Side chains at the interface between an antibody and a YCII-related domain

The target was a YCII-related domain-containing protein from Pseudomonadota, with this sequence: MWRHDVKTVVILTLKTGASGEALARLSAQETEAVWQGFATGCVRAAYGLLEGAGAVLELETATAEEAARYVDSLPYVAQGLLDVRRCALKPFSGFAMLTK

Its site lay mainly along one helix and the loop leading into it. The binder was an antibody Fv, which began as: VH: QVQLVQSGAEVKKPGSSVKVSCKASGGTFSHSIIHWVRQAPGQGLEWIGRILPLIEWTNYNQKFKGRATITADKSTSTAYMELSSLRSEDTAVYYCARKDFEDDKVSEYWGQGTLVTVSS VL: QIQLTQSPSSLSASVGDRVTITCSASSSVDDFYWYQQKPGKAPKAWIYYVSNLFSGVPSRFSGSGSGTDYTLTISSLQPEDFATYYCQQDYDNIVTFGGGTKVEIK

Folding the sequences together gives this model.
Amino acid sequence: MWRHDVKTVVILTLKTGASGEALARLSAQETEAVWQGFATGCVRAAYGLLEGAGAVLELETATAEEAARYVDSLPYVAQGLLDVRRCALKPFSGFAMLTK
Amino acid sequence: QVQLVQSGAEVKKPGSSVKVSCKASGGTFSHSIIHWVRQAPGQGLEWIGRILPLIEWTNYNQKFKGRATITADKSTSTAYMELSSLRSEDTAVYYCARKDFEDDKVSEYWGQGTLVTVSS
Amino acid sequence: QIQLTQSPSSLSASVGDRVTITCSASSSVDDFYWYQQKPGKAPKAWIYYVSNLFSGVPSRFSGSGSGTDYTLTISSLQPEDFATYYCQQDYDNIVTFGGGTKVEIK
Repeated sequence: MWRHDVKTVVILTLKTGASGEALARLSAQETEAVWQGFATGCVRAAYGLLEGAGAVLELETATAEEAARYVDSLPYVAQGLLDVRRCALKPFSGFAMLTK
Repeated sequence: QVQLVQSGAEVKKPGSSVKVSCKASGGTFSHSIIHWVRQAPGQGLEWIGRILPLIEWTNYNQKFKGRATITADKSTSTAYMELSSLRSEDTAVYYCARKDFEDDKVSEYWGQGTLVTVSS
Repeated sequence: QIQLTQSPSSLSASVGDRVTITCSASSSVDDFYWYQQKPGKAPKAWIYYVSNLFSGVPSRFSGSGSGTDYTLTISSLQPEDFATYYCQQDYDNIVTFGGGTKVEIK
């Protein structure tokens, strides 16, 4: 029986004017926070954007509020260096007609 | 120990491009900031730009915007600086410099320099 | 745009002298570094964040300043201190170097 967690895709993009020194200083802490998210099972995947400075995280949490709390705690987000877009997801229902 | 080894000297014609490499050893390359700085003969230091490889963030001196391209290859721990549309005024020694941040400390390392000569 | 005016552009001093080099920014900056460069060699990082010595820098060197005015001081000049010294700032993602101060030992 699967858990009833919420899947959320989070798109993180660098704010215009973000300080390069701040990005460098916090980079180890940011990586550690993402790693801790994997260790707790909150983060299921992490990617960099192919173009532009940014990342995508796939999260699974009991509630959307837990996903938001995790994202807001990321060092880059907490220091106002990133724009955040969160998309809570549901299964794609269109494939159901293909199994007949 | 961290070392930065740059590619060898180059002689270029005006209008061409040059790409200088900077290979880092030791430490965590992806979390460092890599600066590129040049020094024309008998002149001071001039900042070209920098990269944070972790997120591929780059930042350029406005003077070089449109001509300079800074990249990094995390798998080989190598940064690159390419300068296009070369002129005789671009004759200089080109340096890479790596800053590492640990807690409240900064560590900084410089490459040996790469002489680029642009002659007509 | 931030400009760093470094003075003097050159100086001569005797071994044992106290030497002061100044750097004035056109506006207030936060991240401030000093570099030493000897002829034919790459620069060496000397002082970070205004007053912190990089590893291996002798204790006779010190840095101070805030806002727009910064100094590098050598309390007792030694023969190995002949070099050109550069200040550098980072503000609003604009990195600039001062014009340099050449220190010559008599």

Antibody residues are marked HC for the heavy chain or LC for the light chain, and unmarked residues belong to the target. Numbering is sequential along each chain. The site's loop included Ala18 and Ser19, and its helix carried Gly20, Glu21, Leu23, Ala24, Arg25, Ser27, Ala28 and Thr31, with Leu14, Ala53 and Tyr76 nearby. All structures and outcomes here were computed, so they are plausible predictions that no experiment has checked. Each trial was made on the best design so far, called the reference, and compared with it.

Trial 1 combined HC F101L + LC N93S. HC Phe101 had rested against Glu21, Ala24 and Arg25, while LC Asn93 had hydrogen-bonded to the backbone of Ala18 and Gly20. Computed binding was about the same, and the starting design remained the reference. The serine kept both bonds and added one through its own backbone, while the leucine reached Glu21 and Arg25 but not Ala24. The antibody also shifted, costing HC His31 its hydrogen bonds. Each replacement apparently preserved enough of the old residue's role.

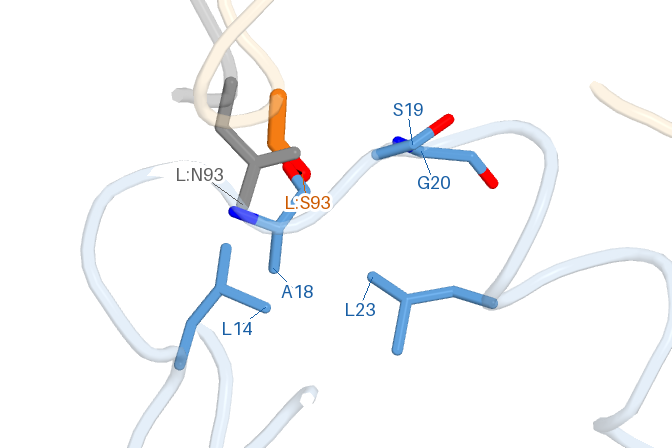
LC N93S near Ala18 and Gly20, with the old binder laid onto the new pose, the old side chain in gray, the new one in orange and target residues in blue. Here and below, any dashes link polar atoms that lie close in one sampled model; the text goes by what most predictions agree on, which may be fewer bonds.

Trial 2 tested HC W57D + LC Y49T. The tryptophan had covered Leu14, Gly20 and Leu23, and the tyrosine had hydrogen-bonded to Arg25. The modelled interface deteriorated, and the pair was dropped. HC Asp57 touched only Leu14, and LC Thr49 made no lasting contact. A charge beside nonpolar residues is hard to strip of water and may have been costly, though the shorter side chain at LC 49 could share the blame.

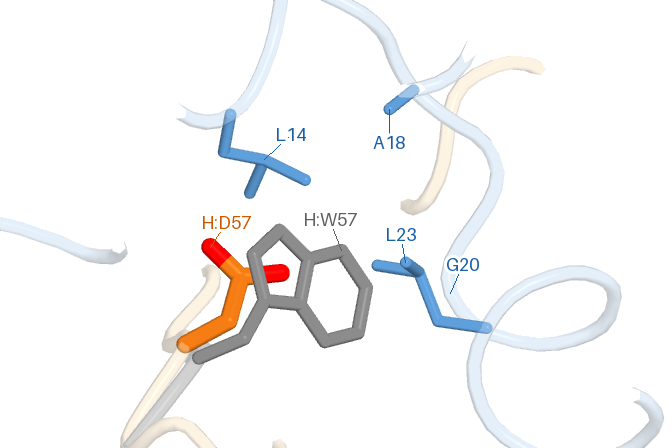
HC W57D beside Leu14, Gly20 and Leu23.

Trial 3 made LC D31K + LC N93Q. LC Asp31 had formed a salt bridge with Arg25 while lying against the similarly charged Glu21, and LC Asn93 had held the backbone of Ala18 and Gly20. The calculation disfavored the pair, so the reference stood. The lysine only grazed Glu21, and the glutamine met Leu14 and Ala18 but lost the bond to Gly20. Its extra methylene may have carried the amide out of position, although neither edit was tested alone.

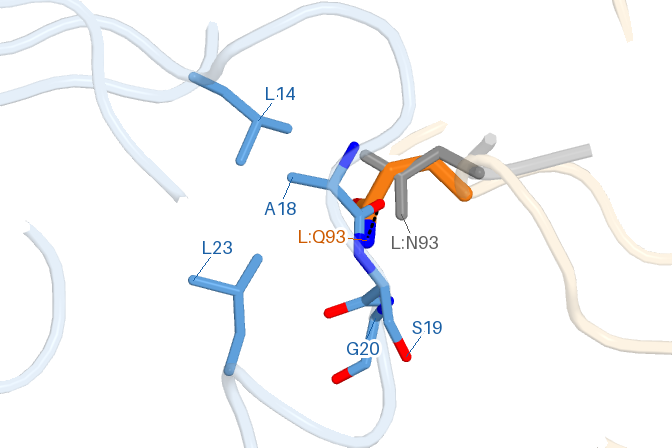
LC N93Q near Leu14, Ala18 and Gly20, with the old binder overlaid on the new pose.

In trial 4, HC R50Q + HC F101M replaced an arginine that brushed Gly20 and Glu21 and the ring lying on Glu21, Ala24 and Arg25. There was no clear predicted gain or loss, and neither edit was kept. The glutamine had no stable partner, but the methionine reached all three of the ring's neighbors. A flexible nonpolar chain seemed able to stand in for the ring.

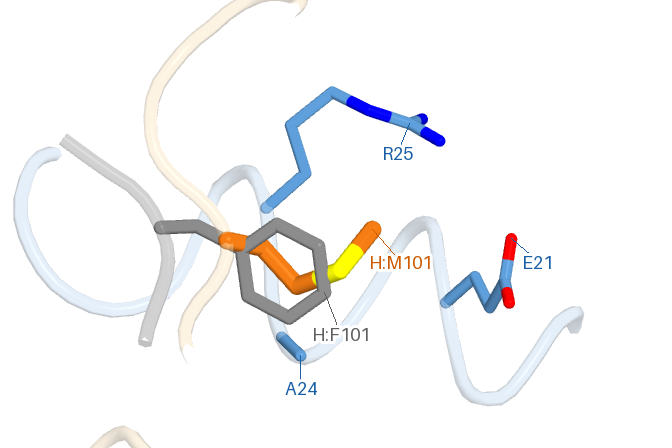
HC F101M with Glu21, Ala24 and Arg25.

Trial 5 was the single edit LC D31Q, at the aspartate between Glu21 and Arg25. The modelled interaction was about as strong as before, and the reference was unchanged. The glutamine lay against Glu21 with no salt bridge to Arg25. Removing the charge probably gave up an attraction and a repulsion of similar worth.

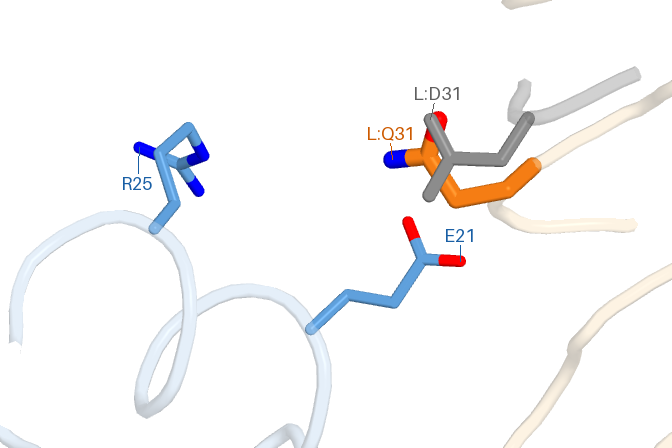
LC D31Q with Glu21 and Arg25.

Trial 6, HC W57N + HC F101D, changed the tryptophan over Leu14, Gly20 and Leu23 and the phenylalanine over Glu21, Ala24 and Arg25. The predicted loss was large, and both edits were discarded. The antibody could not be placed reliably, so no new contacts could be read. Exchanging two broad rings for small polar groups probably removed too much nonpolar surface.

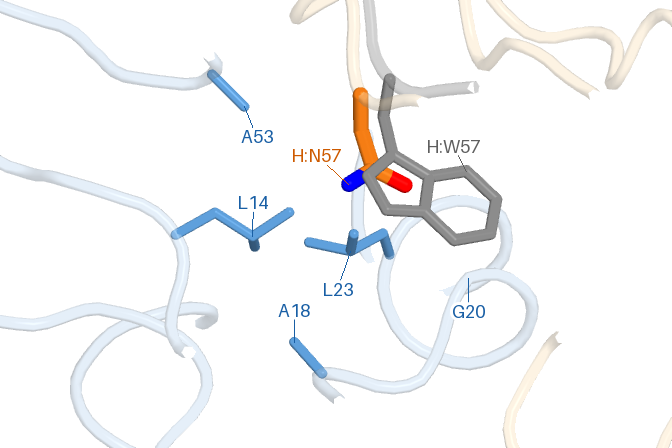
HC W57N, shown with Leu14, Gly20, Leu23 and Ala53.

Trial 7 changed that same tryptophan alone, with HC W57L. Computed binding hardly moved, and the tryptophan stayed. The leucine retained Leu14 but let go of Gly20 and Leu23. Aspartate had kept the same contact in trial 2, which suggests that nonpolar character mattered more than reach, although that trial carried a second edit.

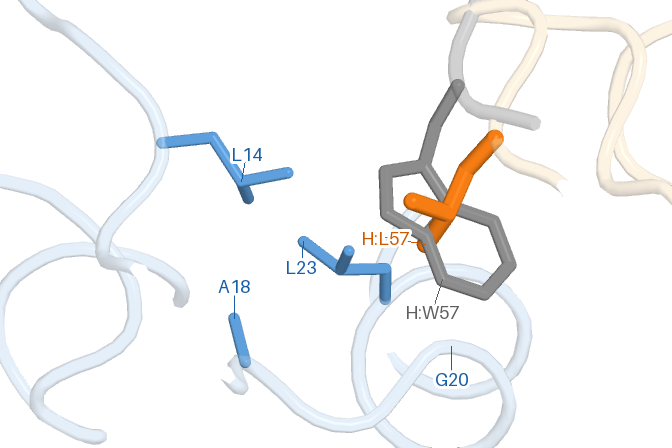
HC W57L beside Leu14, Gly20 and Leu23.

Trial 8 paired HC L52V + HC F101E. HC Leu52 had sat on Leu23 and Ala24, and HC Phe101 had spanned Glu21, Ala24 and Arg25. The calculation strongly disfavored the variant, which was set aside. No trustworthy arrangement of the complex emerged. Valine may have been too short, and glutamate may have been repelled by Glu21. Both variants with an acid at HC 101 fared very poorly, but each included another edit.

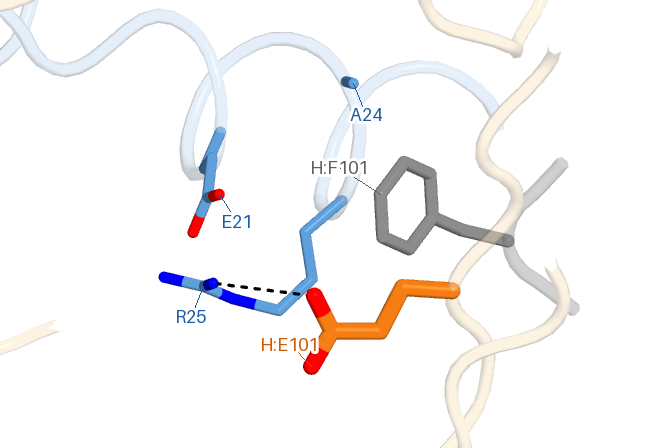
HC F101E, shown with Glu21, Ala24 and Arg25.

Trial 9 applied HC L52F to the leucine on Leu23 and Ala24. The modelled interface improved, and this design became the reference. The phenylalanine touched the same residues, while HC Ile33 gained contact with Glu21 and HC His31 lost some of its hold farther along the helix. These contacts do not by themselves explain the gain, but the larger ring may have filled the space over the small Ala24 more completely.

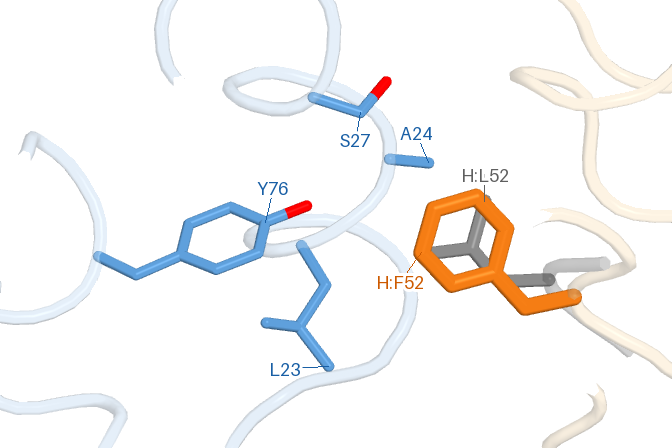
HC L52F with Leu23, Ala24, Ser27 and Tyr76.

Trial 10 introduced HC L54F + LC Y49F. The leucine now only skimmed Ser27, Thr31 and Tyr76, and the tyrosine still hydrogen-bonded to Arg25. The calculation showed no real preference, so the pair was not kept. HC Phe54 settled against Ser27 and Tyr76, while LC Phe49, lacking a hydroxyl, lost the bond. Either the effects offset each other or both were small.

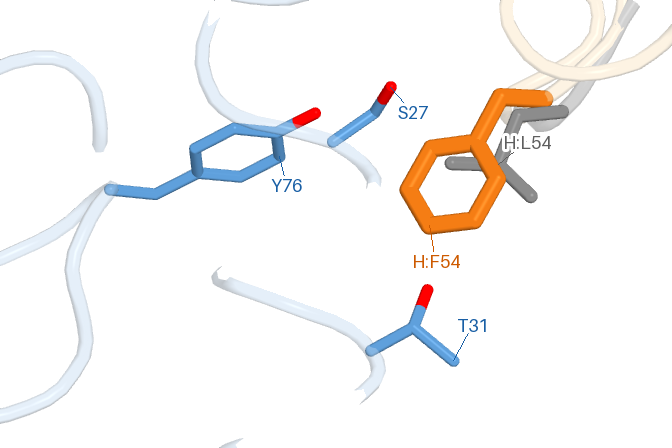
HC L54F with Ser27, Thr31 and Tyr76.

In trial 11, LC N93Y replaced the asparagine that touched Ser19 and bonded to the backbone of Ala18 and Gly20. Computed binding went down, and the asparagine was retained. The tyrosine spread over Thr16, Ala18, Ser19 and Gly20 and bonded to the backbone of Lys15, but both original bonds were gone. Wider contact apparently could not replace a short polar group fitted to the start of the helix, where backbone groups often lack partners.

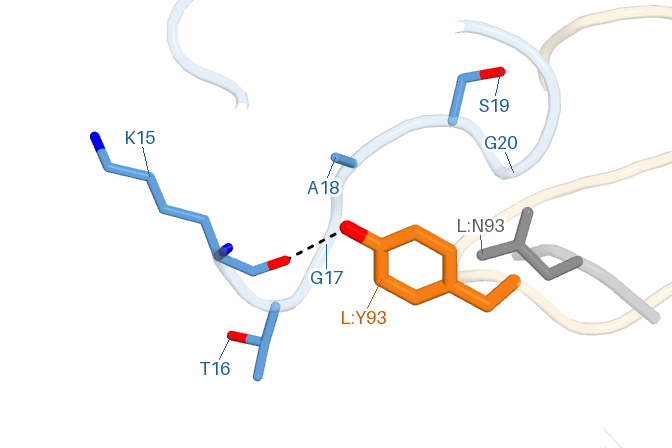
LC N93Y along the target stretch from Lys15 to Gly20.

Trial 12 tested LC D31E + LC Y33R. The aspartate had been close to Glu21, and the tyrosine had hydrogen-bonded to it. The modelled interaction became neither clearly stronger nor weaker, leaving the reference in place. LC Arg33 formed a salt bridge with Glu21, but HC Lys99 lost its own, and LC Glu31 kept a negative charge nearby. One ion pair seems simply to have replaced another.

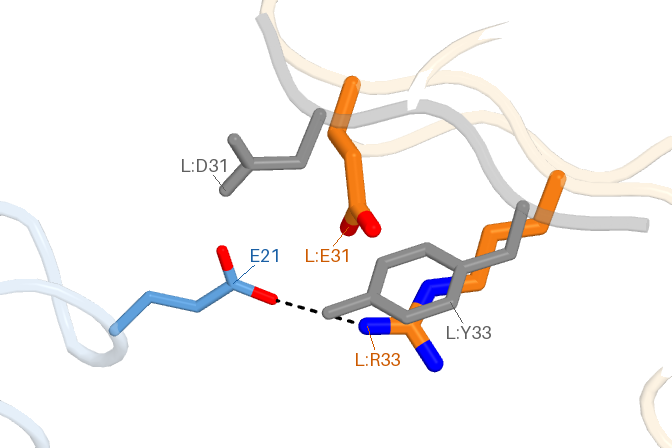
LC D31E + LC Y33R around Glu21.

Trial 13 combined HC D103G + LC D31L. The first aspartate had made only glancing contact with Arg25, and the second had sat near Glu21. The result was a predicted gain, and both edits entered the reference. The backbone of HC Gly103 hydrogen-bonded to Arg25, and LC Leu31 rested against Glu21. Glycine may have let its loop adjust while leucine relieved repulsion, but the credit cannot be divided between them.

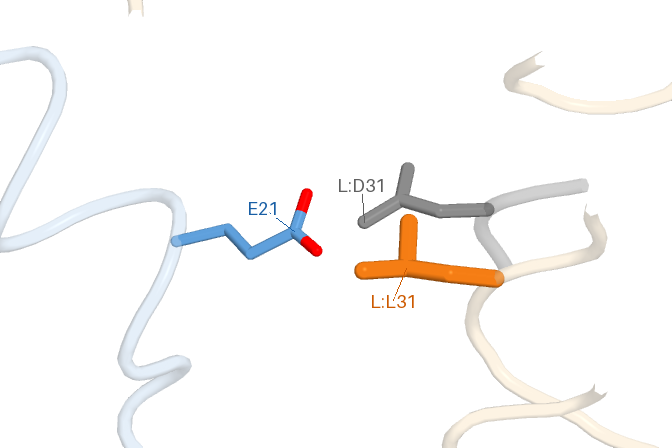
LC D31L next to Glu21.

Trial 14 made HC V106D + LC N93F. The valine had been at the edge of Arg25, and the asparagine had bonded to the backbone of Ala18 and Gly20. Computed binding fell sharply, and the edits were rejected. The model gave no dependable placement to inspect. A phenylalanine side chain cannot make those hydrogen bonds, which fits the loss with tyrosine, though the new charge at HC 106 may also have contributed.

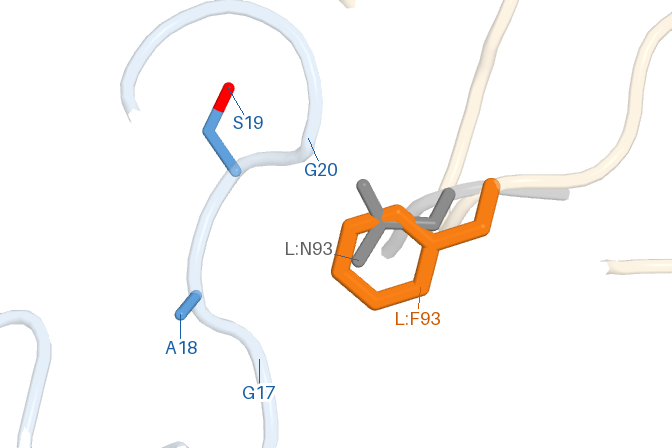
LC N93F, shown with Gly17, Ala18, Ser19 and Gly20.

In trial 15, HC I33L + HC I55L changed one isoleucine lying on Gly20, Glu21 and Ala24 and another that scarcely reached Leu23 and Ala53. The modelled interaction got stronger, and the pair was carried forward. HC Leu33 kept the same partners, and HC Leu55 made steady contact with Leu23. Moving the side-chain branch outward may have improved the fit at either position or both.

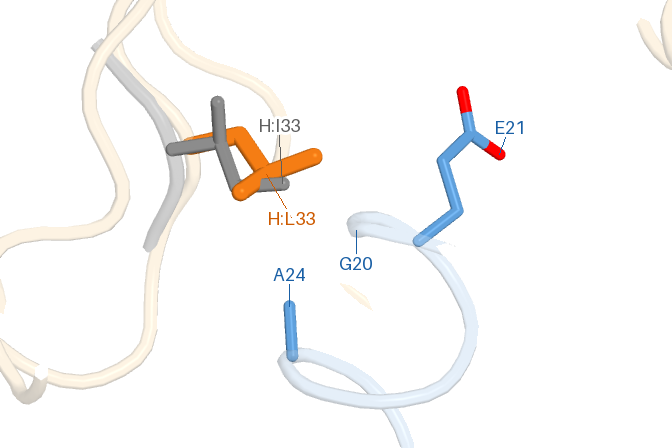
HC I33L with Gly20, Glu21 and Ala24.

Trial 16 was HC W57F, at a tryptophan now covering Leu14, Gly20, Leu23 and Ala53. Predicted binding stayed about level, and the edit was not adopted. The phenylalanine kept all those partners except Ala53. As with leucine, a smaller nonpolar side chain seemed sufficient.

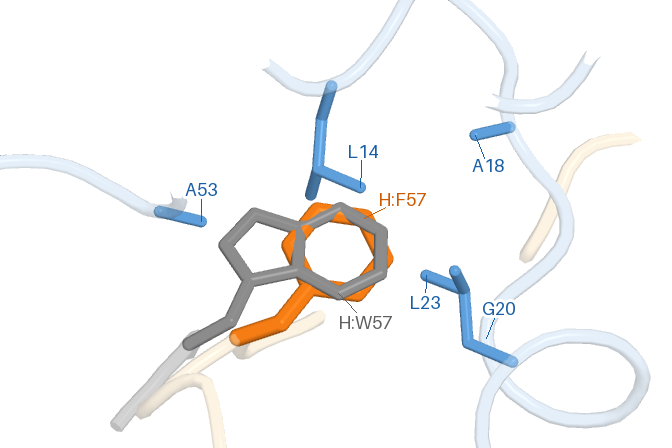
HC W57F beside Leu14, Gly20, Leu23 and Ala53.

The best design overall was the reference from trial 15, carrying HC I33L + HC L52F + HC I55L + HC D103G + LC D31L. The calculation favored it over the start by a wide margin. Its sequence was: VH: QVQLVQSGAEVKKPGSSVKVSCKASGGTFSHSLIHWVRQAPGQGLEWIGRIFPLLEWTNYNQKFKGRATITADKSTSTAYMELSSLRSEDTAVYYCARKDFEGDKVSEYWGQGTLVTVSS VL: QIQLTQSPSSLSASVGDRVTITCSASSSVDLFYWYQQKPGKAPKAWIYYVSNLFSGVPSRFSGSGSGTDYTLTISSLQPEDFATYYCQQDYDNIVTFGGGTKVEIK

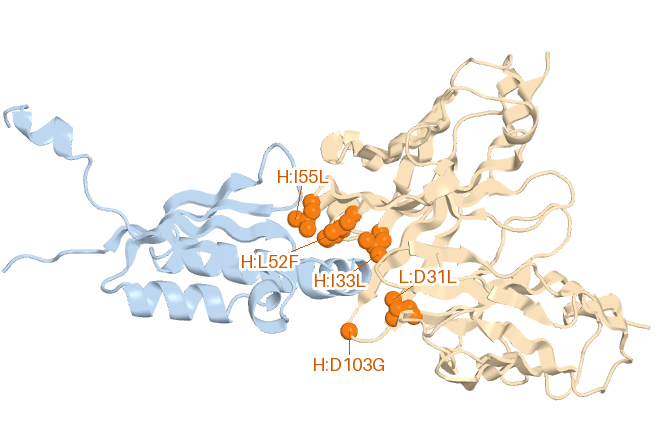
The whole final complex, with the target in pale blue, the binder in pale orange and the side chains that differ from the start as orange spheres.

Taken together, the predictions favored a nonpolar heavy-chain surface over Leu14, Gly20, Leu23 and Ala24. Phenylalanine at HC 52 was the only gain traced to a single edit, and leucines at HC 33 and HC 55 were favored as a pair. HC 57 accepted tryptophan, phenylalanine or leucine, and HC 101 appeared to tolerate methionine or leucine in place of phenylalanine. Variants with acidic or small polar residues at these two positions were disfavored, always in combination with another edit.

Around this surface, the favored design met Glu21 with HC Lys99, LC Tyr33 and LC Tyr49, and met Arg25 with LC Tyr49 and the backbone of HC Gly103. That glycine and a leucine at LC 31 were jointly preferred to two aspartates, whereas variants adding a positive charge near Glu21 brought no predicted gain. At LC 93, the predictions favored a short polar side chain, asparagine or perhaps serine, able to bond to the backbone of both Ala18 and Gly20, and they argued against longer or aromatic ones.